# Mutating an antibody Fv against a HicB-like antitoxin

The target was a HicB-like antitoxin of toxin-antitoxin system domain-containing protein from the Bacteroidota/Chlorobiota group.

Target sequence (residues named without a prefix): MQNMFTFKIEPDEGEFHSWIPELPGCHTHGKTVAEAMQNLKDAMRLYLEVELEKNIAEQALEFVA

Starting Fv (heavy chain H: and light chain L:, each numbered sequentially): VH: QVQLQQSGAELVKPGASVKLSCKASGYDFTDFAINWVRQRPEQGLEWIGWILAINGKTQYNEKFKGKATLTTDTSSSTAYMQLSRLTSEDSAVYFCARIKPGSGLAYWGQGTLVTVSA VL: DIVMTQSPATLSVTPGDRVSLSCRASQSVYNYFHWYQQKSHESPRLLIKYASTRVSGIPSRFSGSGSGSDFTLSINSVEPEDVGVYYCQNDLAGILTFGAGTKLELK

Predicted complex (target, then binder):
């Protein structure tokens, strides 16, 4: 799939900060690059699950109305 | 260094619209969304929404849908919020803010006072 | 929609007091939770990120604890410059919600 999210990471104040620019609010940190990347993947999974659940709930409300 | 510079105070009449600006500097404007936050007199902080400059994607607090419209001008690194059909309930200070990755809303503008008065 | 409930609404203190401010989320926000301080006529300042991590430059008298839905901000020896309003905030999945704030005042 060519439309993948961008994973960014940078060192900051003795740790690493990571984020996905396309998903505002999807960001995290870690003591190592590997930890920060794993935490970001976990944050992304949760972000997308919540977003999907919200979209399903909104569609259900439209059917009831 | 990341800076968010907001437009000056507004005095407007009920029923009018106002467009507030937030000029960003010190980073690539397309990398991060700009968040907007309202604070009415003696009240707490209320998140209005965010806009992501790279593609214009927005997210709004349901309370502000129909009241606030978020836009950007990437060439000037400026985010805008238009507030429509103003009433006295819209009198407040409006902040823009940006996340710092691995953190929270770490960068804040100085706020813009909007006063709605007959 | 996630509701953030802060208590107490106002906390009157004497310098040197040890205080705790509470924030409860209506459902789990995991650790996507932050504390802010706002002094009179200023923009909010981020204090604690991810429930328990102090932001650089924040005095060590501030600490945060909790996870899921129950969170606490502690100040182990209040100083006069700590007067202001403290807000909790979650940003789970890019949806931001603030609590109503706890006002910290002297006396």
């Amino acid at each position: 799939m060519q439309n993948m999210f961008t994973f960014k990471i940078e060192p900051d104040e003795g740790e690493f900060h990571s984020w996905i620019p396309e998903l505002p609010g999807c960001h995290t940190h870690g003591k190592t690059v590997a930890e920060a990347m794993q935490n970001l993947k976990d944050a992304m999974r949760l972000y997308l699950e919540v977003e999907l659940e919200k979209n399903i709930a909104e569609q259900a409300l439209e059917f009831v109305a | 260094q990341v800076q968010l510079q907001q437009s000056g105070a507004e005095l407007v009449k009920p029923g009018a619209s106002v467009k507030l600006s937030c000029k960003a500097s010190g980073y690539d404007f397309t990398d991060f969304a700009i968040n907007w936050v309202r604070q009415r007199p003696e009240q707490g902080l209320e998140w209005i929404g965010w806009i992501l400059a790279i593609n214009g994607k927005t997210q709004y607090n349901e309370k502000f849908k129909g009241k606030a419209t978020l836009t950007t001008d990437t060439s000037s690194s400026t985010a805008y919020m238009q507030l429509s059909r103003l009433t006295s309930e819209d009198s407040a200070v409006y902040f823009c803010a940006r996340i710092k990755p691995g953190s929270g809303l770490a960068y804040w503008g100085q706020g813009t006072l909007v006063t709605v008065s007959a | 929609d996630i509701v953030m409930t802060q208590s107490p609404a106002t906390l009157s203190v004497t310098p040197g007091d040890r205080v705790s401010l509470s924030c409860r989320a209506s459902q789990s926000v995991y650790n996507y939770f932050h504390w802010y301080q706002q002094k009179s006529h200023e923009s909010p300042r981020l204090l604690i990120k991810y429930a328990s991590t102090r932001v650089s430059g924040i005095p060590s008298r501030f600490s945060g604890s909790g996870s899921g839905s129950d969170f606490t901000l502690s100040i182990n020896s209040v100083e006069p410059e700590d007067v202001g309003v403290y807000y909790c905030q979650n940003d789970l999945a890019g949806i931001l919600t603030f609590g109503a704030g706890t006002k910290l005042e002297l006396k």

All structures and outcomes here were predicted by a model, and none was tested experimentally.

## Design 1: H:L52T/H:P101L/L:Y30F/L:L92E

In the starting Fv, the first parent sequence, H:L52 lay against the target's E22 and P24. H:P101 rested on W19 and hydrogen-bonded through its backbone to H17, while L:Y30 and L:L92 both touched L46.

With all four replaced, the predicted hold on the target was far looser, and the parent was kept. No reliable pose emerged. Threonine and glutamate may have been poor substitutes for two nonpolar leucines, but their effects could not be separated from those of the other mutations.

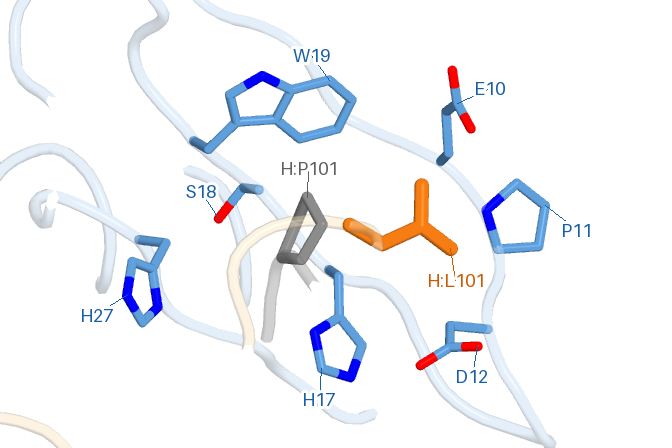
H:P101L near target H17, W19 and H27, with the old side chain in gray, the new one in orange and target residues in blue. Only one of the repeated predictions is pictured each time, with dashes for its possible hydrogen bonds; only those that persist from model to model count as bonds in the text.

## Design 2: H:S103H

H:S103, in CDR-H3, hydrogen-bonded through its backbone to target H27. Under H:S103H, the modelled interface became neither stronger nor weaker, so serine stayed.

Histidine preserved that bond, which probably explains the tolerance: a backbone bond need not depend on a particular side chain. Nearby, H:P101 gained packing against H17, while L:K49 lost its hydrogen bond to the same residue.

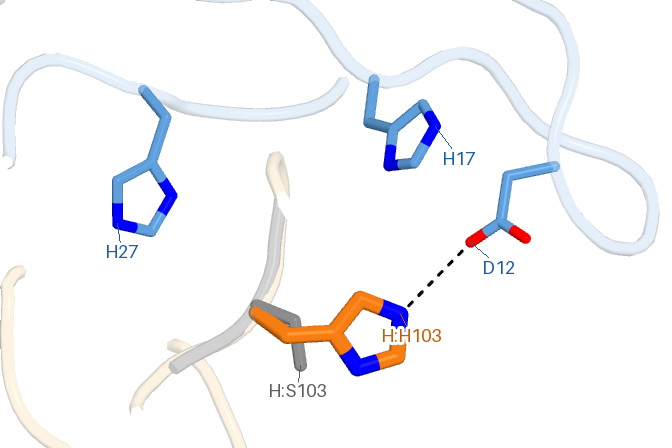
H:S103H beside target D12, H17 and H27.

## Design 3: H:P101Q

This mutation changed only the proline that touched target W19 and bonded to H17. It was predicted to be highly unfavorable and was discarded.

The Fv could no longer be placed with confidence. Proline restricts the backbone and offers a compact nonpolar ring to tryptophan's flat face. Flexible, polar glutamine probably provided neither the loop shape nor the packing.

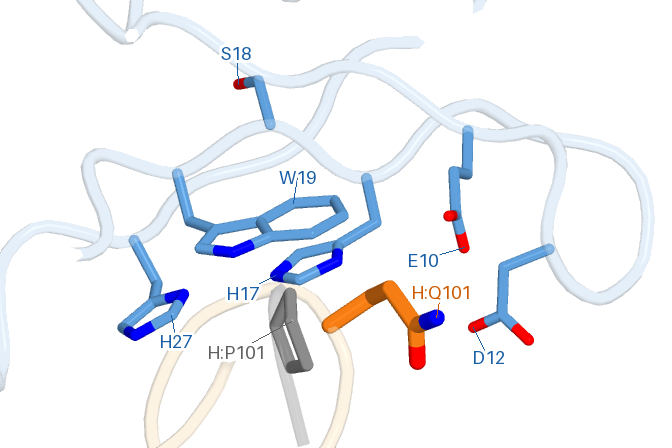
H:P101Q with target H17, S18 and W19.

## Design 4: H:K100H/L:Y30S/L:K49Q/L:Y50Q

H:K100 formed a salt bridge with target D12, and L:K49 formed one with E15 while hydrogen-bonding to H17. L:Y30 touched L46. L:Y50 lay against H29 and hydrogen-bonded to both the backbone and side chain of H27.

Computed against the parent sequence, the outcome was strongly negative for binding, and the mutations were dropped. There was no trustworthy pose to inspect. Removing positive charges opposite acidic residues was one plausible cost, and removing two aromatic rings was another.

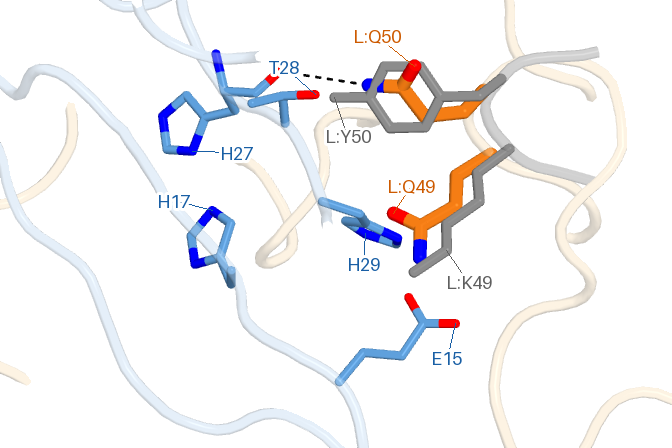
L:Y50Q and L:K49Q near target E15, H17, H27 and H29.

## Design 5: H:K57R/H:P101K/L:Y30F/L:S56D

H:K57 paired with target E51, H:P101 contacted H17 and W19, L:Y30 touched L46, and L:S56 only grazed E13. In this variant, predicted recognition of the target was poorer, so the parent stood.

The binding mode was uncertain. Losing the proline was a reasonable suspect given design 3, although the new aspartate might also have been repelled by E13.

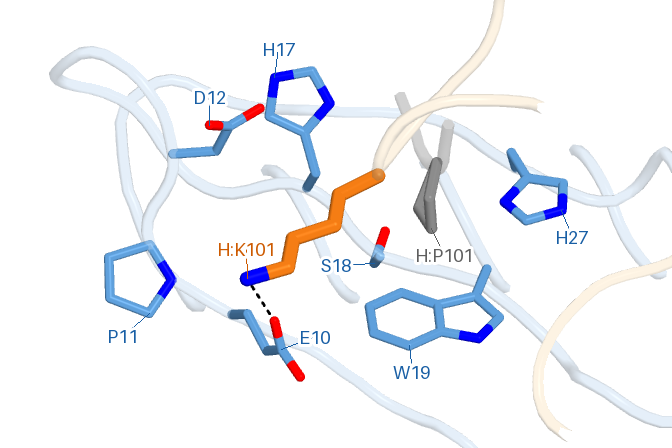
H:P101K among target D12, H17 and W19.

## Design 6: H:F32Y/H:G102D/H:G104D

H:F32 leaned on target W19. H:G102 made backbone hydrogen bonds to H27 and to the backbone of T28, and H:G104 brushed H27. The three mutations loosened the Fv's predicted grip and were not retained.

No dependable structure resulted. Two aspartates may have strained a loop built with glycines, or brought unwelcome negative charge toward target D12. A contribution from the tyrosine could not be excluded.

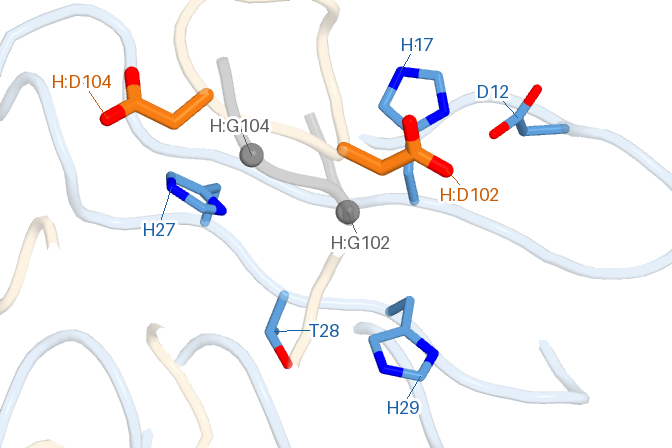
H:G102D and H:G104D near target D12, H17, H27 and T28.

## Design 7: L:Y50W

L:Y50, in CDR-L2, hydrogen-bonded to target H27 and rested against H29. With tryptophan there, the computed interface was about as strong as before, and the parent was unchanged.

The larger ring gave up the hydrogen bonds but spread across H27, T28 and H29. L:D91 gained a hydrogen bond to H27, and L:K49 lost its bond to H17. These gains and losses apparently balanced.

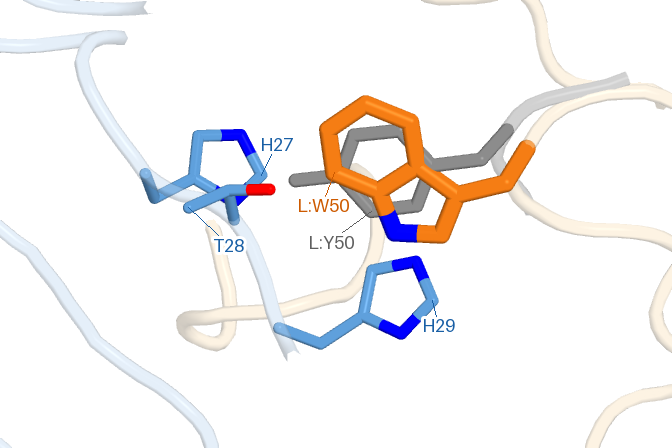
L:Y50W beside target H27, T28 and H29.

## Design 8: H:A33Y/H:G102S/L:Y32G/L:K49M

H:A33 sat against target P24, and H:G102 bonded to H27 and T28. L:Y32 covered A43 and L46, while L:K49 engaged E15 and H17. The combination was modelled as very unfavorable and was set aside.

Without a credible pose, the cause remained open. Tyrosine might have crowded P24, glycine removed a side chain that had met the target's helix, and methionine could not form a salt bridge.

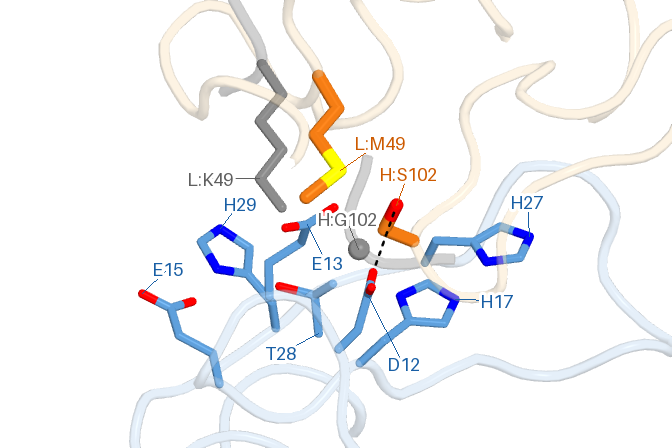
H:G102S and L:K49M with target E15, H17, H27 and T28.

## Design 9: H:G102Y/L:Y32R/L:A93V

H:G102 held target H27 and T28 through its backbone alone. Along the target's helix, L:Y32 touched A43 and L46, and L:A93 touched Y47 and V50. Relative to the parent, the computed outcome was strongly positive for binding, and this design became the parent sequence.

H:Y102 kept the backbone bond to H27, laid its ring against H17, T28 and H29, and hydrogen-bonded to H29. L:R32 bonded to the backbone of G25, whereas L:V93 made no lasting contact.

The pose also shifted. H:D31 gained packing and a backbone hydrogen bond with W19, and H:I54 reached E22. The H:K57 salt bridge to E51, the H:S103 bond to H27 and the L:Y30 contact with L46 disappeared. Histidines suit an aromatic partner that can also hydrogen-bond, so the new tyrosine may have helped, but no mutation in this set was tested alone.

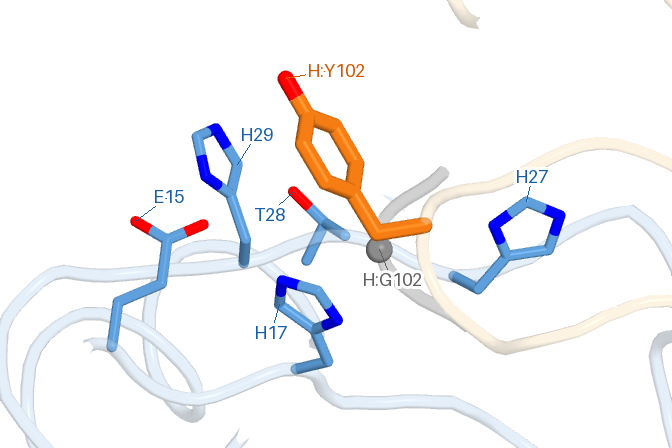
H:G102Y among target H17, H27, T28 and H29.

## Design 10: H:D31T/H:F32Y/H:Y102E

H:D31 formed a salt bridge with target K8 and, like H:F32, contacted W19. H:Y102 engaged H17 and the strand from H27 to H29. Predicted recognition was much poorer in this variant, and design 9 remained the parent.

The model found no convincing placement. Threonine could not preserve the charge pair, and glutamate replaced an aromatic ring with a negative charge near D12 and E15. Either might have hurt, as might H:F32Y, which this design shared with design 6.

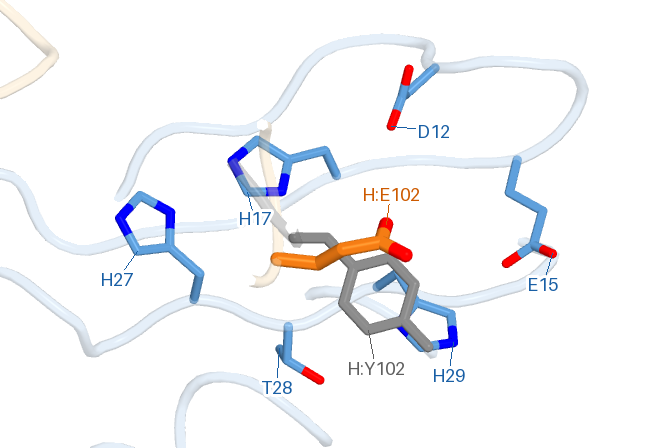
H:Y102E near target D12, E15, H17 and H29.

## Design 11: H:F32I

H:F32, in CDR-H1, placed its ring against target W19. Changing it to isoleucine made the predicted hold far looser, so phenylalanine stayed.

Isoleucine still touched W19, so the contacts alone did not explain the loss. A flat ring may have matched tryptophan better than a branched aliphatic side chain, even though both are hydrophobic.

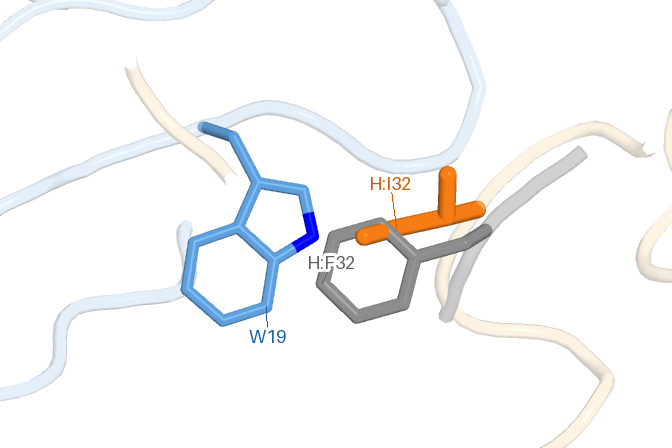
H:F32I beside target W19.

## Design 12: H:L52N/L:R32Y/L:L96F

H:L52 lay on target E22 and P24, L:R32 bonded to the backbone of G25, and L:L96 had no consistent target contact. Under these mutations, the modelled interface became weaker, and none was carried forward.

H:N52 exchanged the packing for a hydrogen bond to the backbone of P21, which H:I54 now also touched. The restored L:Y32 only skimmed L46, and L:F96 found no stable partner on the target. The new contacts perhaps failed to repay the loss of leucine's nonpolar surface and arginine's bond.

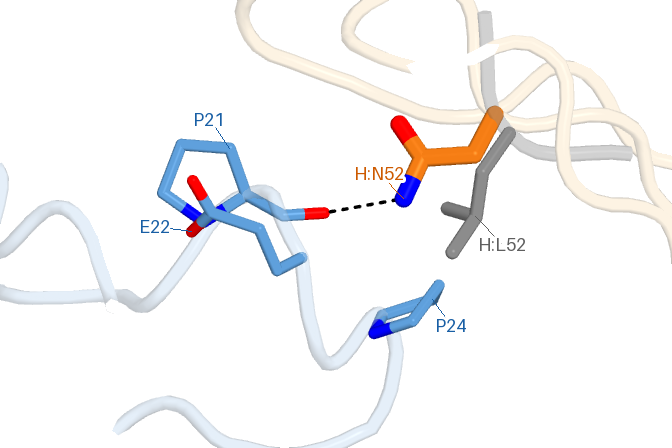
H:L52N with target P21, E22 and P24.

## Design 13: H:F32H/H:S103H/L:Y50W/L:V93A

In the parent, H:F32 rested on target W19, H:S103 scarcely reached H27, L:Y50 hydrogen-bonded to H27, and L:V93 had no persistent contact. The combination was predicted to be favorable and became the new parent sequence.

H:H32 kept a flat ring against W19. H:H103 lightly touched E13, H17 and H27, and L:W50 covered H27 and T28. The restored L:A93 again met Y47 and V50, while L:Y30 regained L46 and L:L92 reached V50. L:R32 lost its bond to G25.

The smaller alanine may have let the light chain settle against the helix. H:S103H and L:Y50W had each been neutral alone, but in a different parent, so the gain could not be assigned to one mutation.

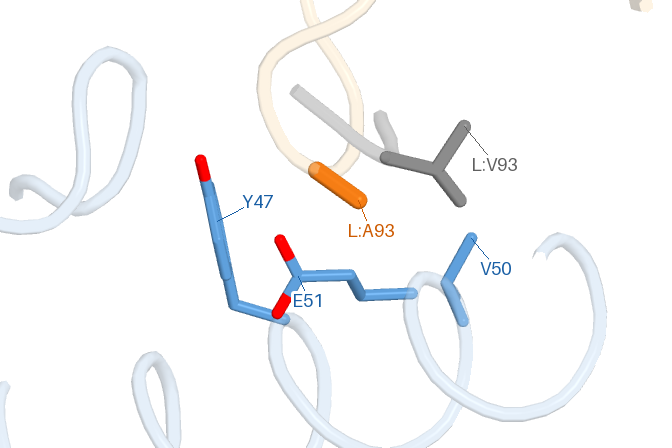
L:V93A near target Y47, V50 and E51, with the old binder laid onto the new pose.

## Design 14: H:I54L

H:I54, in CDR-H2, now made only glancing contact with target P21 and E22. Compared with the parent, leucine was computed to be positive for binding, and the mutation was carried forward.

H:L54 packed against both residues. Leucine is the same size as isoleucine but branches one carbon farther from the backbone, so the gain probably came from a better fit to this loop.

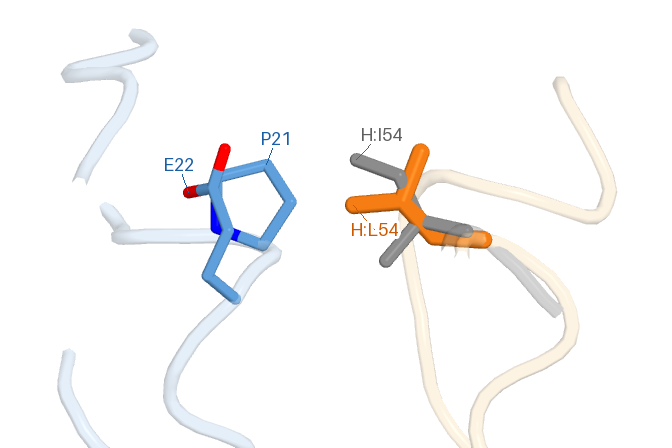
H:I54L beside target P21 and E22.

## Design 15: L:R32M

By this stage L:R32 merely brushed target H27 and A43. In the L:R32M variant, predicted recognition was intact but no better, and design 14 remained the parent.

Methionine was similarly peripheral, grazing G25 and H27. This suggested that arginine's charge contributed little in this pose.

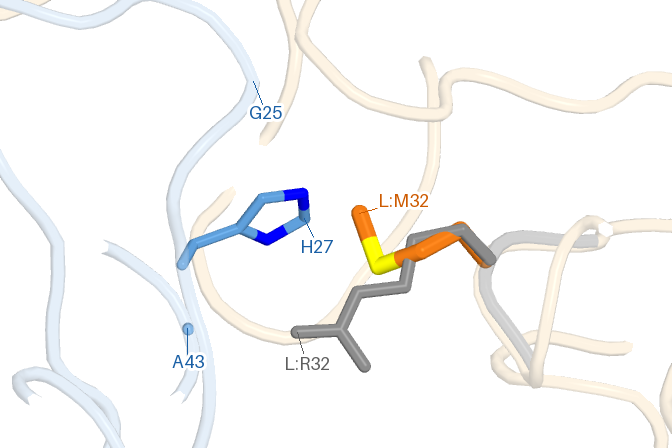
L:R32M near target G25, H27 and A43.

## Design 16: H:L54G/H:I99T/L:K49R/L:L92I

H:L54 covered target P21 and E22, H:I99 touched H27, L:K49 now formed its salt bridge with E13, and L:L92 lay against V50. The four mutations left the expected hold on the target much looser and were discarded.

No pose was secure enough to interpret. Glycine and threonine both removed nonpolar surface, a likely cost, although the more conservative light-chain changes could also have disturbed the fit.

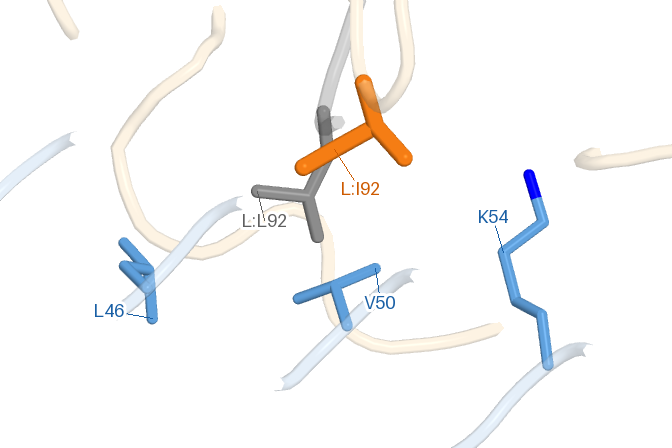
L:L92I with target L46, V50 and K54.

## The resulting Fv

Design 14 was the best overall and was predicted to bind far better than the starting Fv. It carried H:F32H/H:I54L/H:G102Y/H:S103H/L:Y32R/L:Y50W, with L:A93 having changed and then reverted.

Final sequence: VH: QVQLQQSGAELVKPGASVKLSCKASGYDFTDHAINWVRQRPEQGLEWIGWILALNGKTQYNEKFKGKATLTTDTSSSTAYMQLSRLTSEDSAVYFCARIKPYHGLAYWGQGTLVTVSA VL: DIVMTQSPATLSVTPGDRVSLSCRASQSVYNRFHWYQQKSHESPRLLIKWASTRVSGIPSRFSGSGSGSDFTLSINSVEPEDVGVYYCQNDLAGILTFGAGTKLELK

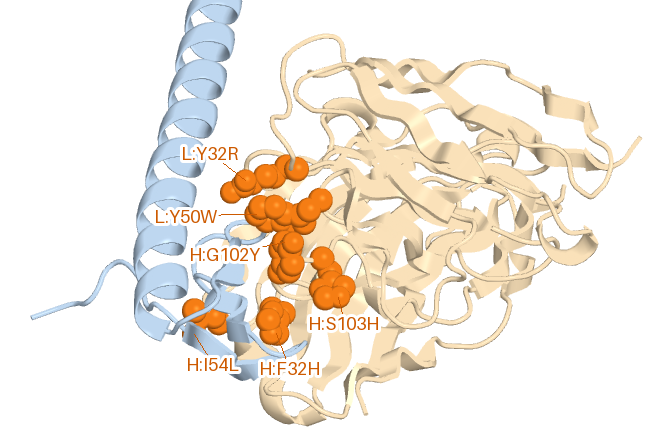
The whole final complex, with the target in pale blue, the binder in pale orange and side chains that differ from the start as orange spheres.

## What the predictions favored against this target

In the confidently modelled final interface, rings covered the target's strands. H:P101 and H:H32 met W19, H:Y102 lay against H17, T28 and H29 while its backbone bonded to H27, and L:W50 joined the aliphatic H:I99 at H27. Single mutations gave the clearest support to proline at H:101 and a flat ring at H:32, although tyrosine at H:32 appeared only in poorer combinations. L:50 accepted tyrosine or tryptophan.

Nonpolar contacts flanked this center. H:A33, H:W50, H:L52 and H:L54 covered the target's loop from P21 to P24, with leucine favored over isoleucine at H:54. L:Y30, L:L92 and the small L:A93 met the helix at L46, Y47 and V50. Complementary charges paired H:D31 with K8, H:K100 with D12, L:K49 with E13 and L:D1 with K54. H:103 and L:32 each tolerated the one substitution tested alone.

The predictions argued most directly against replacing H:P101 or putting isoleucine at H:32. Less certainly, because the mutations came in groups, they disfavored adding acidic residues to CDR-H3, removing the charges that face the target's K8 to E15 stretch, and trading nonpolar contacts for smaller or polar side chains.